The target is an aspartate/homoserine dehydrogenase NAD-binding domain-containing protein from Thioalkalivibrio.

Target sequence, possibly a single domain: MAIQIAIVGLGRVGGRFLELLLDSDTPGMEISAVSEQGDTDGRKLAQARGIPVESVEEILARGDQVDVVYDLTGQAEVRQRLREGMQRGGNCHTVVAPEVMAHLTWSLLTHEAPPDVHANMGY

Starting nanobody, numbered sequentially along the chain: QVQLQESGGGLVQAGGSLRLSCAASGSISNFVFNGWYRQAPGKQRELLASISINGNKYYADSVKDRFTISRDNAKNTVYLQINSLKPEDTAVYYCNSLRSISAEGYYDYWGQGTQVTVSS

Structure prediction before any mutation:
């Protein structure tokens, strides 16, 4: 049974992370849905690959059918929406992974240093 | 702009049942979550049950197996069946609905509440 992943935020970081996951032939994971408000390259990629583009709230309405949500927005508002949606659905299953977990995942898959697109995370 | 109106509350003996209704002034088909909360005097409002647009349901442990949430999109109504009522279930019951506006945001709607009073 594959680990179900959602990605919130498909800007520079999230778009690159989505590309990495889609280019990886890593068994045991699937991308259930993504969330992106803007008309970014990452959003276009998700649409081209038939991955649903949903709001944070729609992703969380999937309940325990989503194992991990990567929050790659760096926005406190998005973290709050994720927290509230987890509470509203009584979700004790889904793990919200911050950007550093995407960096760890990147490094493990590529054997390279994390991407240099996180200037707003610098410290 | 959606308005929510609860009904079906009232006075009931312990062990009895009520069916609470939450009628919306517009379509509920795009509501991502619908929920029922209650607030007893001097206590904080607590989530009792929710149902998502995908049909996933949640129940708080205190009401699990006694309460049932459902929604009827054709009638724009969300229901809470409350069975085996106890005096500690006495509270004002509120419905809540969350409507997503694309990926950008949401509206959070609350009803005015309906009183449920359970006598021993």
């Amino acid at each position: 049974m594959a680990i179900q992943i959602a990605i919130v935020g498909l800007g520079r970081v999230g778009g690159r992370f989505l590309e990495l996951l889609l280019d990886s032939d890593t068994p045991g994971m699937e991308i259930s849905a993504v969330s992106e408000q803007g008309d970014t390259d990452g959003r276009k990629l998700a649409q081209a690959r038939g991955i649903p583009v949903e709001s944070v709230e729609e992703i969380l309405a999937r309940g325990d059918q989503v194992d991990v949500v990567y929050d790659l927005t760096g926005q406190a508002e998005v973290r709050q929406r994720l927290r509230e949606g987890m509470q509203r659905g009584g979700n004790c299953h889904t793990v919200v992974a911050p950007e550093v977990m995407a960096h760890l995942t990147w490094s493990l898959l590529t054997h390279e240093a994390p991407p240099d697109v996180h200037a707003n995370m610098g410290y | 702009q959606v308005q929510l109106q609860e009904s079906g509350g009232g006075l009931v003996q312990a062990g009895g049942s009520l069916r609470l209704s939450c009628a919306a002034s517009g379509s509920i088909s795009n509501f991502v979550f619908n929920g029922w909360y209650r607030q007893a005097p001097g206590k904080q409002r607590e989530l009792l049950a929710s149902i998502s647009i995908n049909g996933n349901k949640y129940y708080a442990d205190s009401v699990k197996d006694r309460f049932t949430i459902s929604r009827d999109n054709a009638k724009n109504t969300v229901y809470l069946q409350i069975n085996s009522l106890k005096p500690e279930d006495t509270a004002v019951y509120y419905c809540n609905s969350l409507r997503s506006i694309s990926a950008e945001g949401y509206y959070d709607y609350w009803g005015q509440g309906t009183q449920v009073t359970v006598s021993s």

All structures and binding changes described here were computed predictions, not laboratory measurements.

The first design carried N54D in CDR2, and predicted binding was much weaker. N54 had only grazed the target's A61 and R62, and with aspartate the nanobody could not be placed reliably. A negative charge may have been unwelcome near the target's E58, but so slight a contact did not explain the loss.

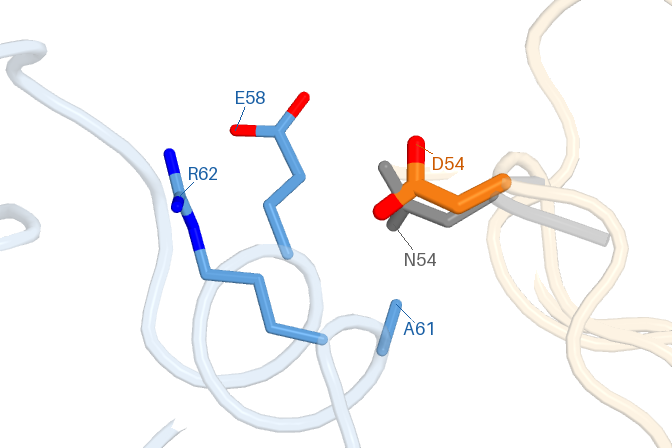
N54D, overlaid on the earlier pose near target E58, A61 and R62, with the old side chain gray, the new one orange and target residues blue. Each close-up shows one of several predicted models, with close polar atoms joined by dashes; only those that persist from model to model count as bonds in the text.

G105A and Y106D, made together in CDR3, were predicted to strengthen binding. Y106 had lain against the target's E57 and R81 and hydrogen-bonded to E84. The aspartate traded that bond for a salt bridge to R81, at the price of sitting near the like-charged E57. A105 lost the glycine's faint contact with R81. The salt bridge was a plausible source of the gain, though neither mutation was tested alone. This pair became the baseline.

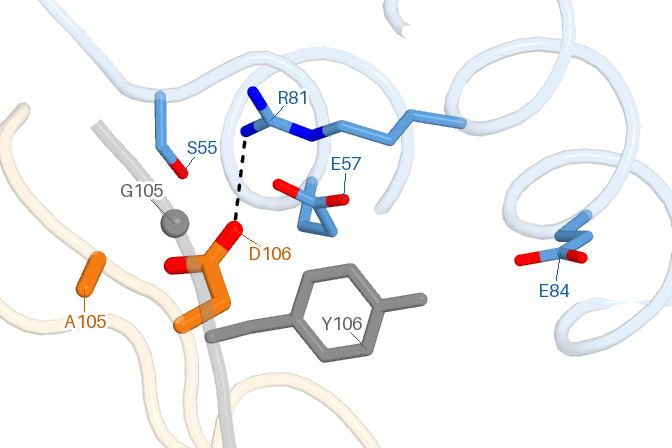
Y106D and G105A, with target S55, E57, R81 and E84.

Combining S50Y and N54I in CDR2 was expected to hurt considerably. The small hydroxyl of S50 had hydrogen-bonded to the backbone of target R88, and the variant had no dependable pose. A tyrosine ring may not have fitted so close to the target's main chain, although the isoleucine could equally have been responsible.

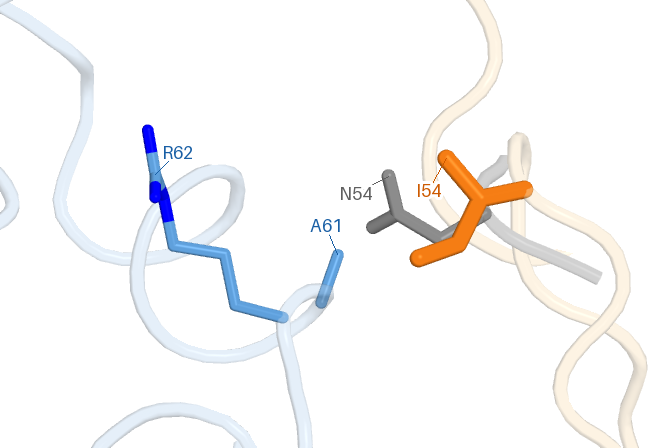
N54I, overlaid on the earlier pose beside target A61 and R62.

With D106K, predicted binding was stronger. The lysine stayed in contact with target E57 and formed a salt bridge to E84 in place of the one to R81. With two glutamates in reach, this patch probably suited a positive charge better than a negative one. K106 was carried forward.

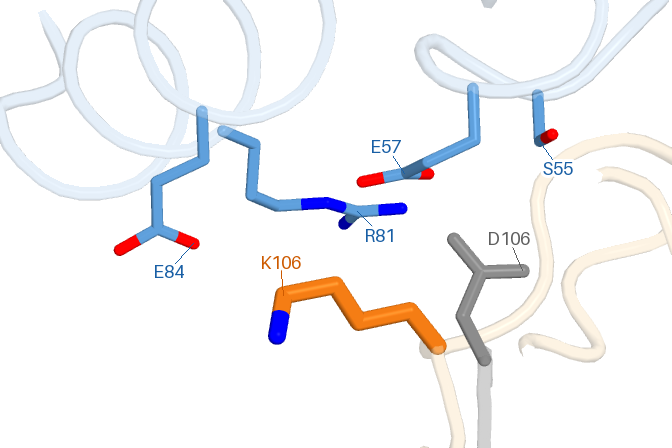
D106K among target S55, E57, R81 and E84.

The next design combined N54V, S102K and A105Y, and was predicted to weaken binding sharply. In CDR3, S102 had made backbone hydrogen bonds to the target's S55 and E58, whereas the lysine held no steady contact. Y105 engaged the target no more than alanine had, and V54 merely brushed A61. Losing those backbone bonds may have mattered, but the three mutations could not be separated.

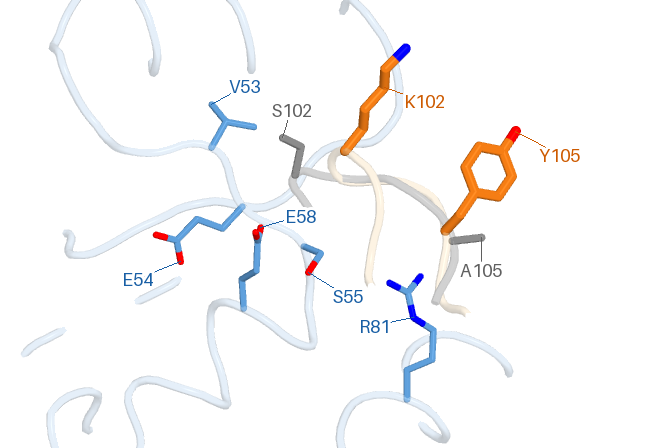
S102K and A105Y, with target V53, E54, S55, E58 and R81.

N96D, at the base of CDR3, left predicted binding essentially unchanged and was not kept. A hydrogen bond to target R88 became a salt bridge. The nanobody's D108 had paired with that arginine from the start, so a second carboxylate may have added little.

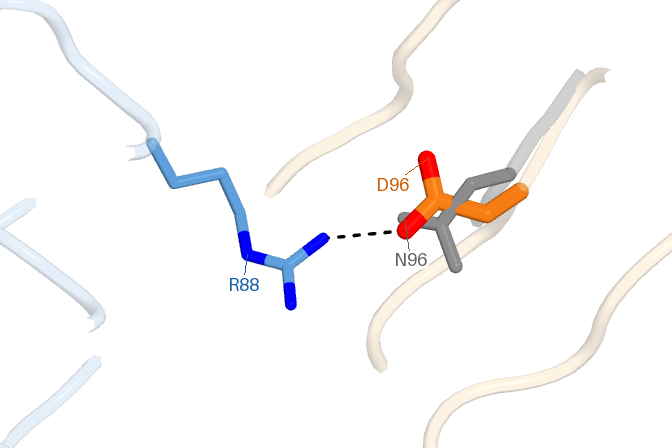
N96D beside target R88.

S50R was expected to hurt badly. In place of the serine's hydrogen bond to the backbone of target R88, it put a long cation near that arginine, and no convincing complex emerged. Together with the earlier tyrosine design, this suggested that position 50 had little room for a large side chain.

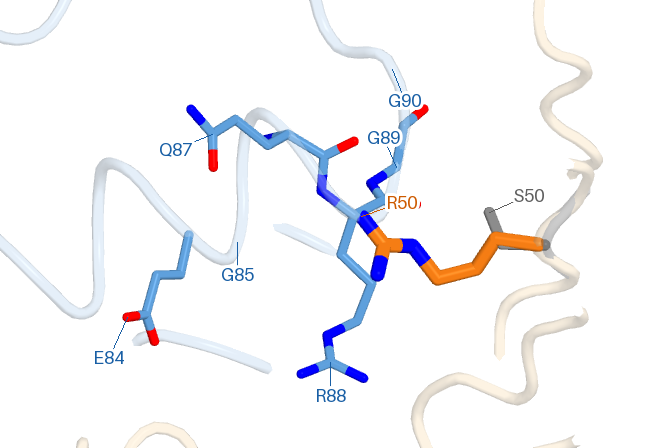
S50R, overlaid on the earlier pose with target E84, G85, Q87, R88, G89 and G90.

Two CDR3 mutations, L98Y and I101A, were expected to help. L98 had rested against the target's E57 and R88. The tyrosine lay along E84, G85 and R88 and hydrogen-bonded to E84, its ring covering the helix surface where glycine left room. I101 had scarcely reached S55 and E58, while A101 made a backbone hydrogen bond to R81.

The nanobody also shifted on the target. Its F33 left A61 and picked up L60 and G85, and its S50 came against G89, while V32 lost E58 and framework L47 lost R88. Both mutations entered the baseline.

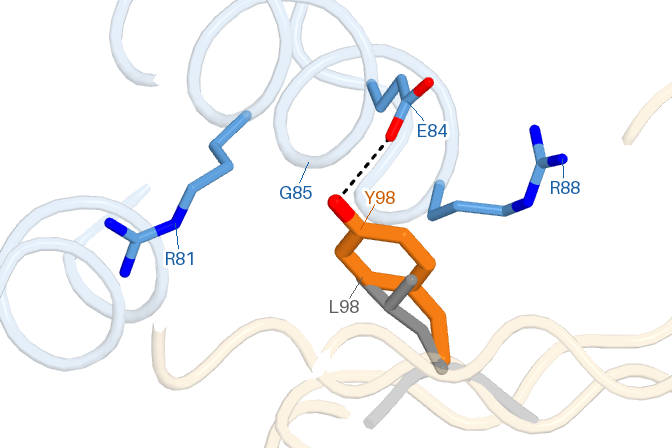
L98Y with target R81, E84, G85 and R88, the old binder overlaid on the new pose.

The reversion Y98L, with A101 retained, made predicted binding much weaker. The hydrogen bond to target E84 disappeared and the leucine returned to E57 and R88. The nanobody's V32, F33 and L47 recovered their old contacts, and its S100 lost backbone hydrogen bonds to E57 and R81. This isolated the tyrosine and implied that it held the shifted pose, which A101 alone could not do.

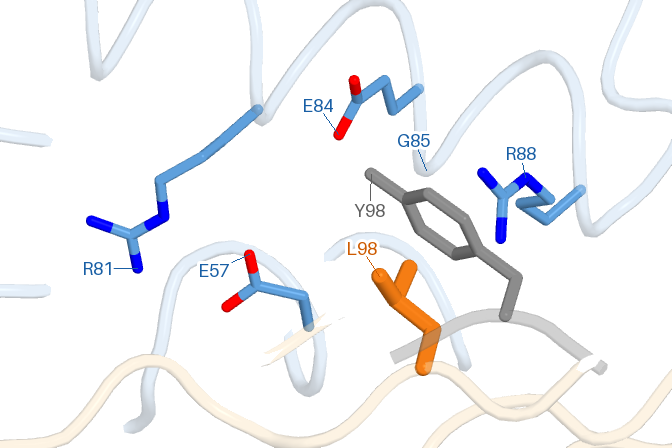
Y98L with target E57, R81, E84, G85 and R88.

In CDR1, F33Y was predicted to weaken binding greatly. The ring still touched the target's G85, R88 and G89, but its nonpolar contact with L60 became a hydrogen bond to the L60 backbone. The nanobody's A101 also gained a backbone bond to E57. These new bonds did not account for the result. Possibly the hydroxyl was costly to bury, or crowded a site that phenylalanine already filled.

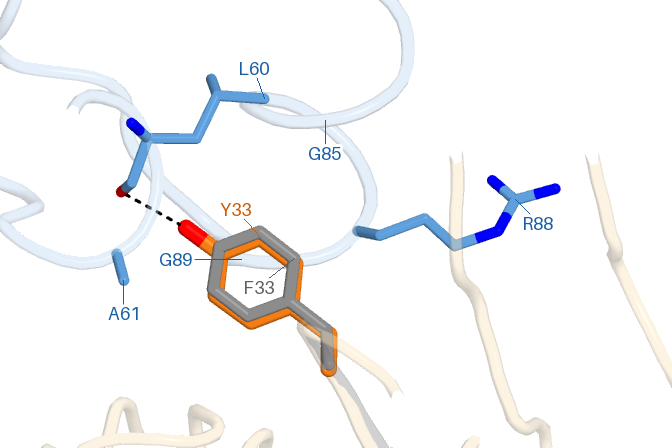
F33Y with target L60, A61, G85, R88 and G89.

Predicted binding was far weaker with S52E and S102T. Both serines had been marginal contacts, S52 near target A61 and S102 near E77 and R81, yet the variant's placement became uncertain. A glutamate facing the backbone carbonyls at the end of the target's helix could have been unfavorable, but the threonine's share was unknown.

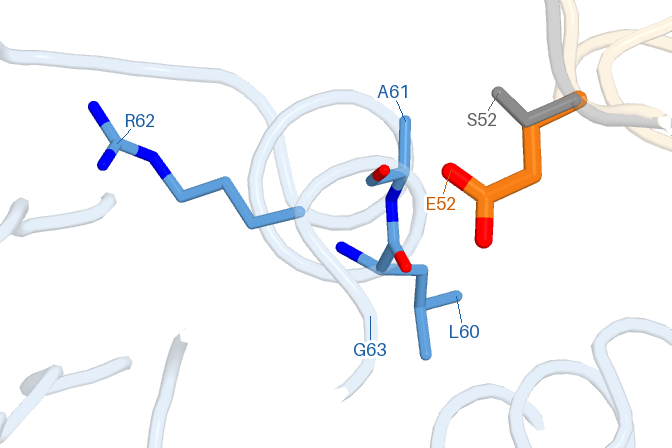
S52E, overlaid on the earlier pose near target L60, A61, R62 and G63.

Y58L, S102G and K106Y together were predicted to strengthen binding. In CDR2, Y58 had touched the target's G90, and the leucine instead settled against the loop residues D64 and N91. G102 remained as peripheral as the serine. The restored Y106 replaced the lysine's salt bridge to E84 with a hydrogen bond and close side-chain contact, so that glutamate now had two tyrosine partners.

Nearby, the nanobody's S50 moved its hydrogen bond from the backbone of R88 to that of G89, and S52 closed in on A61 and bonded to its backbone. Y98 lost G85, and S100 lost its bond to E57. CDR2 may have seated more snugly, but no single mutation could be credited. All three were carried forward.

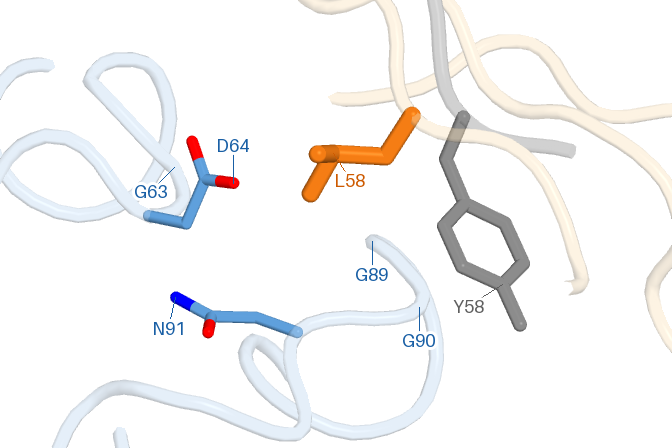
Y58L with target G63, D64, G89, G90 and N91.

V32N with N96W was expected to hurt substantially. In CDR1, V32 had leaned on target E57, which the asparagine hardly reached. W96 made fuller contact with R88 than N96 had, and the nanobody's N56 picked up R62. However, F33 lost L60, Y98 lost its close packing with E84, and Y106 lost its hydrogen bond to E84. The bulky indole, the loss of the valine, or both may have disturbed the center of the interface.

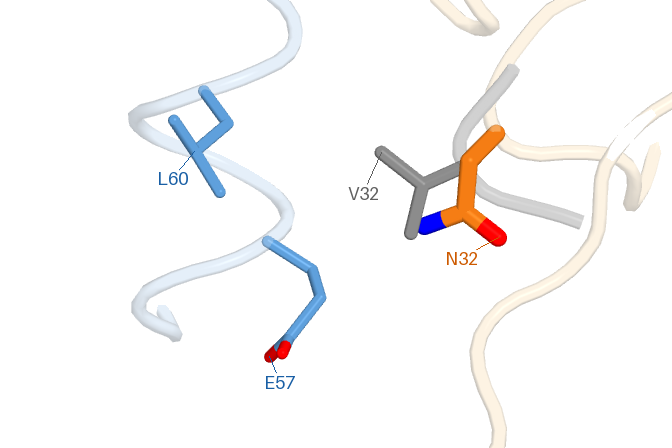
V32N beside target E57 and L60.

G102R made predicted binding much weaker. The glycine had only skirted the target's E77 and R81, whereas the arginine pressed against R81. Bringing two positive charges together was a likely cost, and the loop may also have needed a small, flexible residue. That would fit the earlier designs with lysine or threonine here, though both carried other mutations.

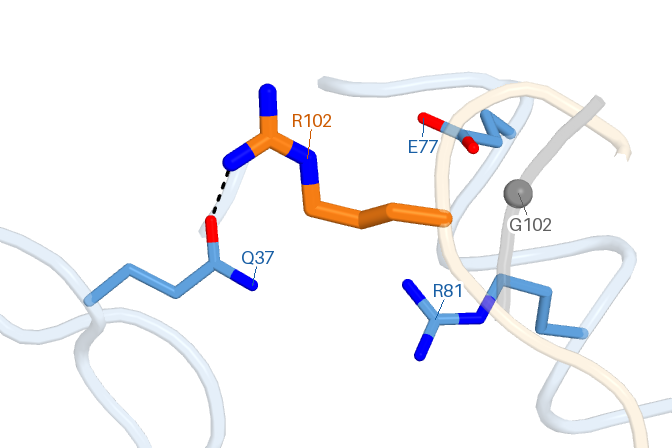
G102R with target Q37, E77 and R81.

Y98E was also predicted to weaken binding severely. The tyrosine had hydrogen-bonded to target E84 and lain against both E84 and R88, and with glutamate no well-defined complex remained. Like leucine, glutamate offered neither a ring nor a hydroxyl, and it probably repelled E84 as well.

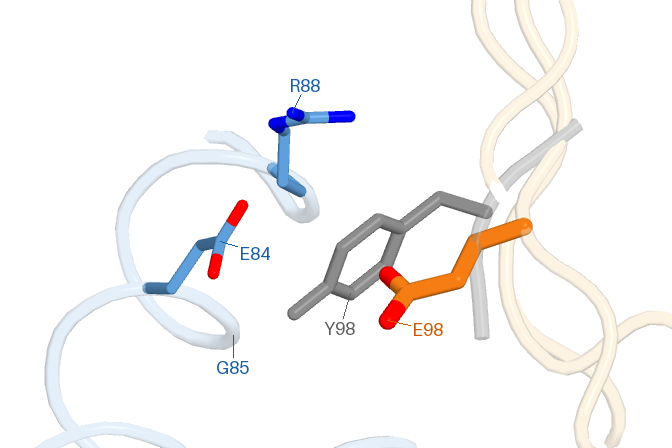
Y98E, overlaid on the earlier pose with target E84, G85 and R88.

The best design was the baseline established by Y58L, S102G and K106Y. It differed from the start by Y58L, L98Y, I101A, S102G and G105A, with position 106 back at its original tyrosine. Its predicted binding was much stronger than that of the starting nanobody, and its interface was modelled with confidence.

Final sequence: QVQLQESGGGLVQAGGSLRLSCAASGSISNFVFNGWYRQAPGKQRELLASISINGNKLYADSVKDRFTISRDNAKNTVYLQINSLKPEDTAVYYCNSYRSAGAEAYYDYWGQGTQVTVSS

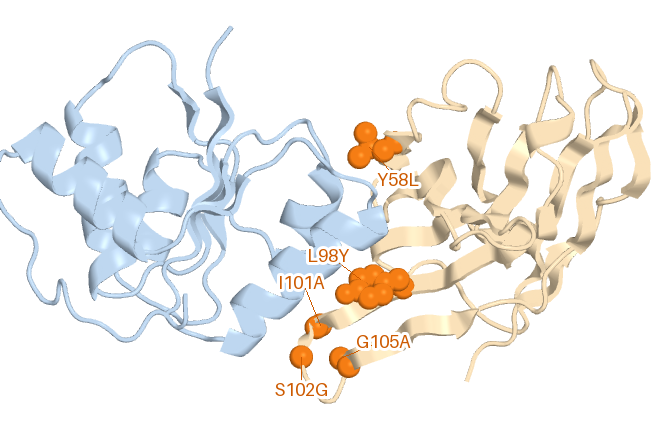
The final complex, with the target pale blue, the nanobody pale orange and side chains that differ from the start as orange spheres.

Overall, the predictions favored a binder that covered the target's helical stretch from E84 to G89 and reached across to E57, L60 and A61. The best-supported choices on the nanobody were tyrosine at 98, bonding to E84 and lying against R88, and phenylalanine at 33, spanning L60, G85, R88 and G89. Position 106 did well with a hydrogen-bond donor for E84, either lysine or tyrosine, and D108 supplied a salt bridge to R88. Small serines at 50 and 52 bonded to the target's backbone, while valine at 32 and leucine at 58 covered the edges, although the evidence for 32, 52 and 58 came only from combined mutations.

The predictions argued against large side chains at 50, a hydroxyl on the ring at 33, leucine or glutamate at 98, and arginine at 102 beside the target's R81. Asparagine at 54 was best left alone, since every design that replaced it fared much worse, and an extra negative charge at 96 brought no predicted benefit.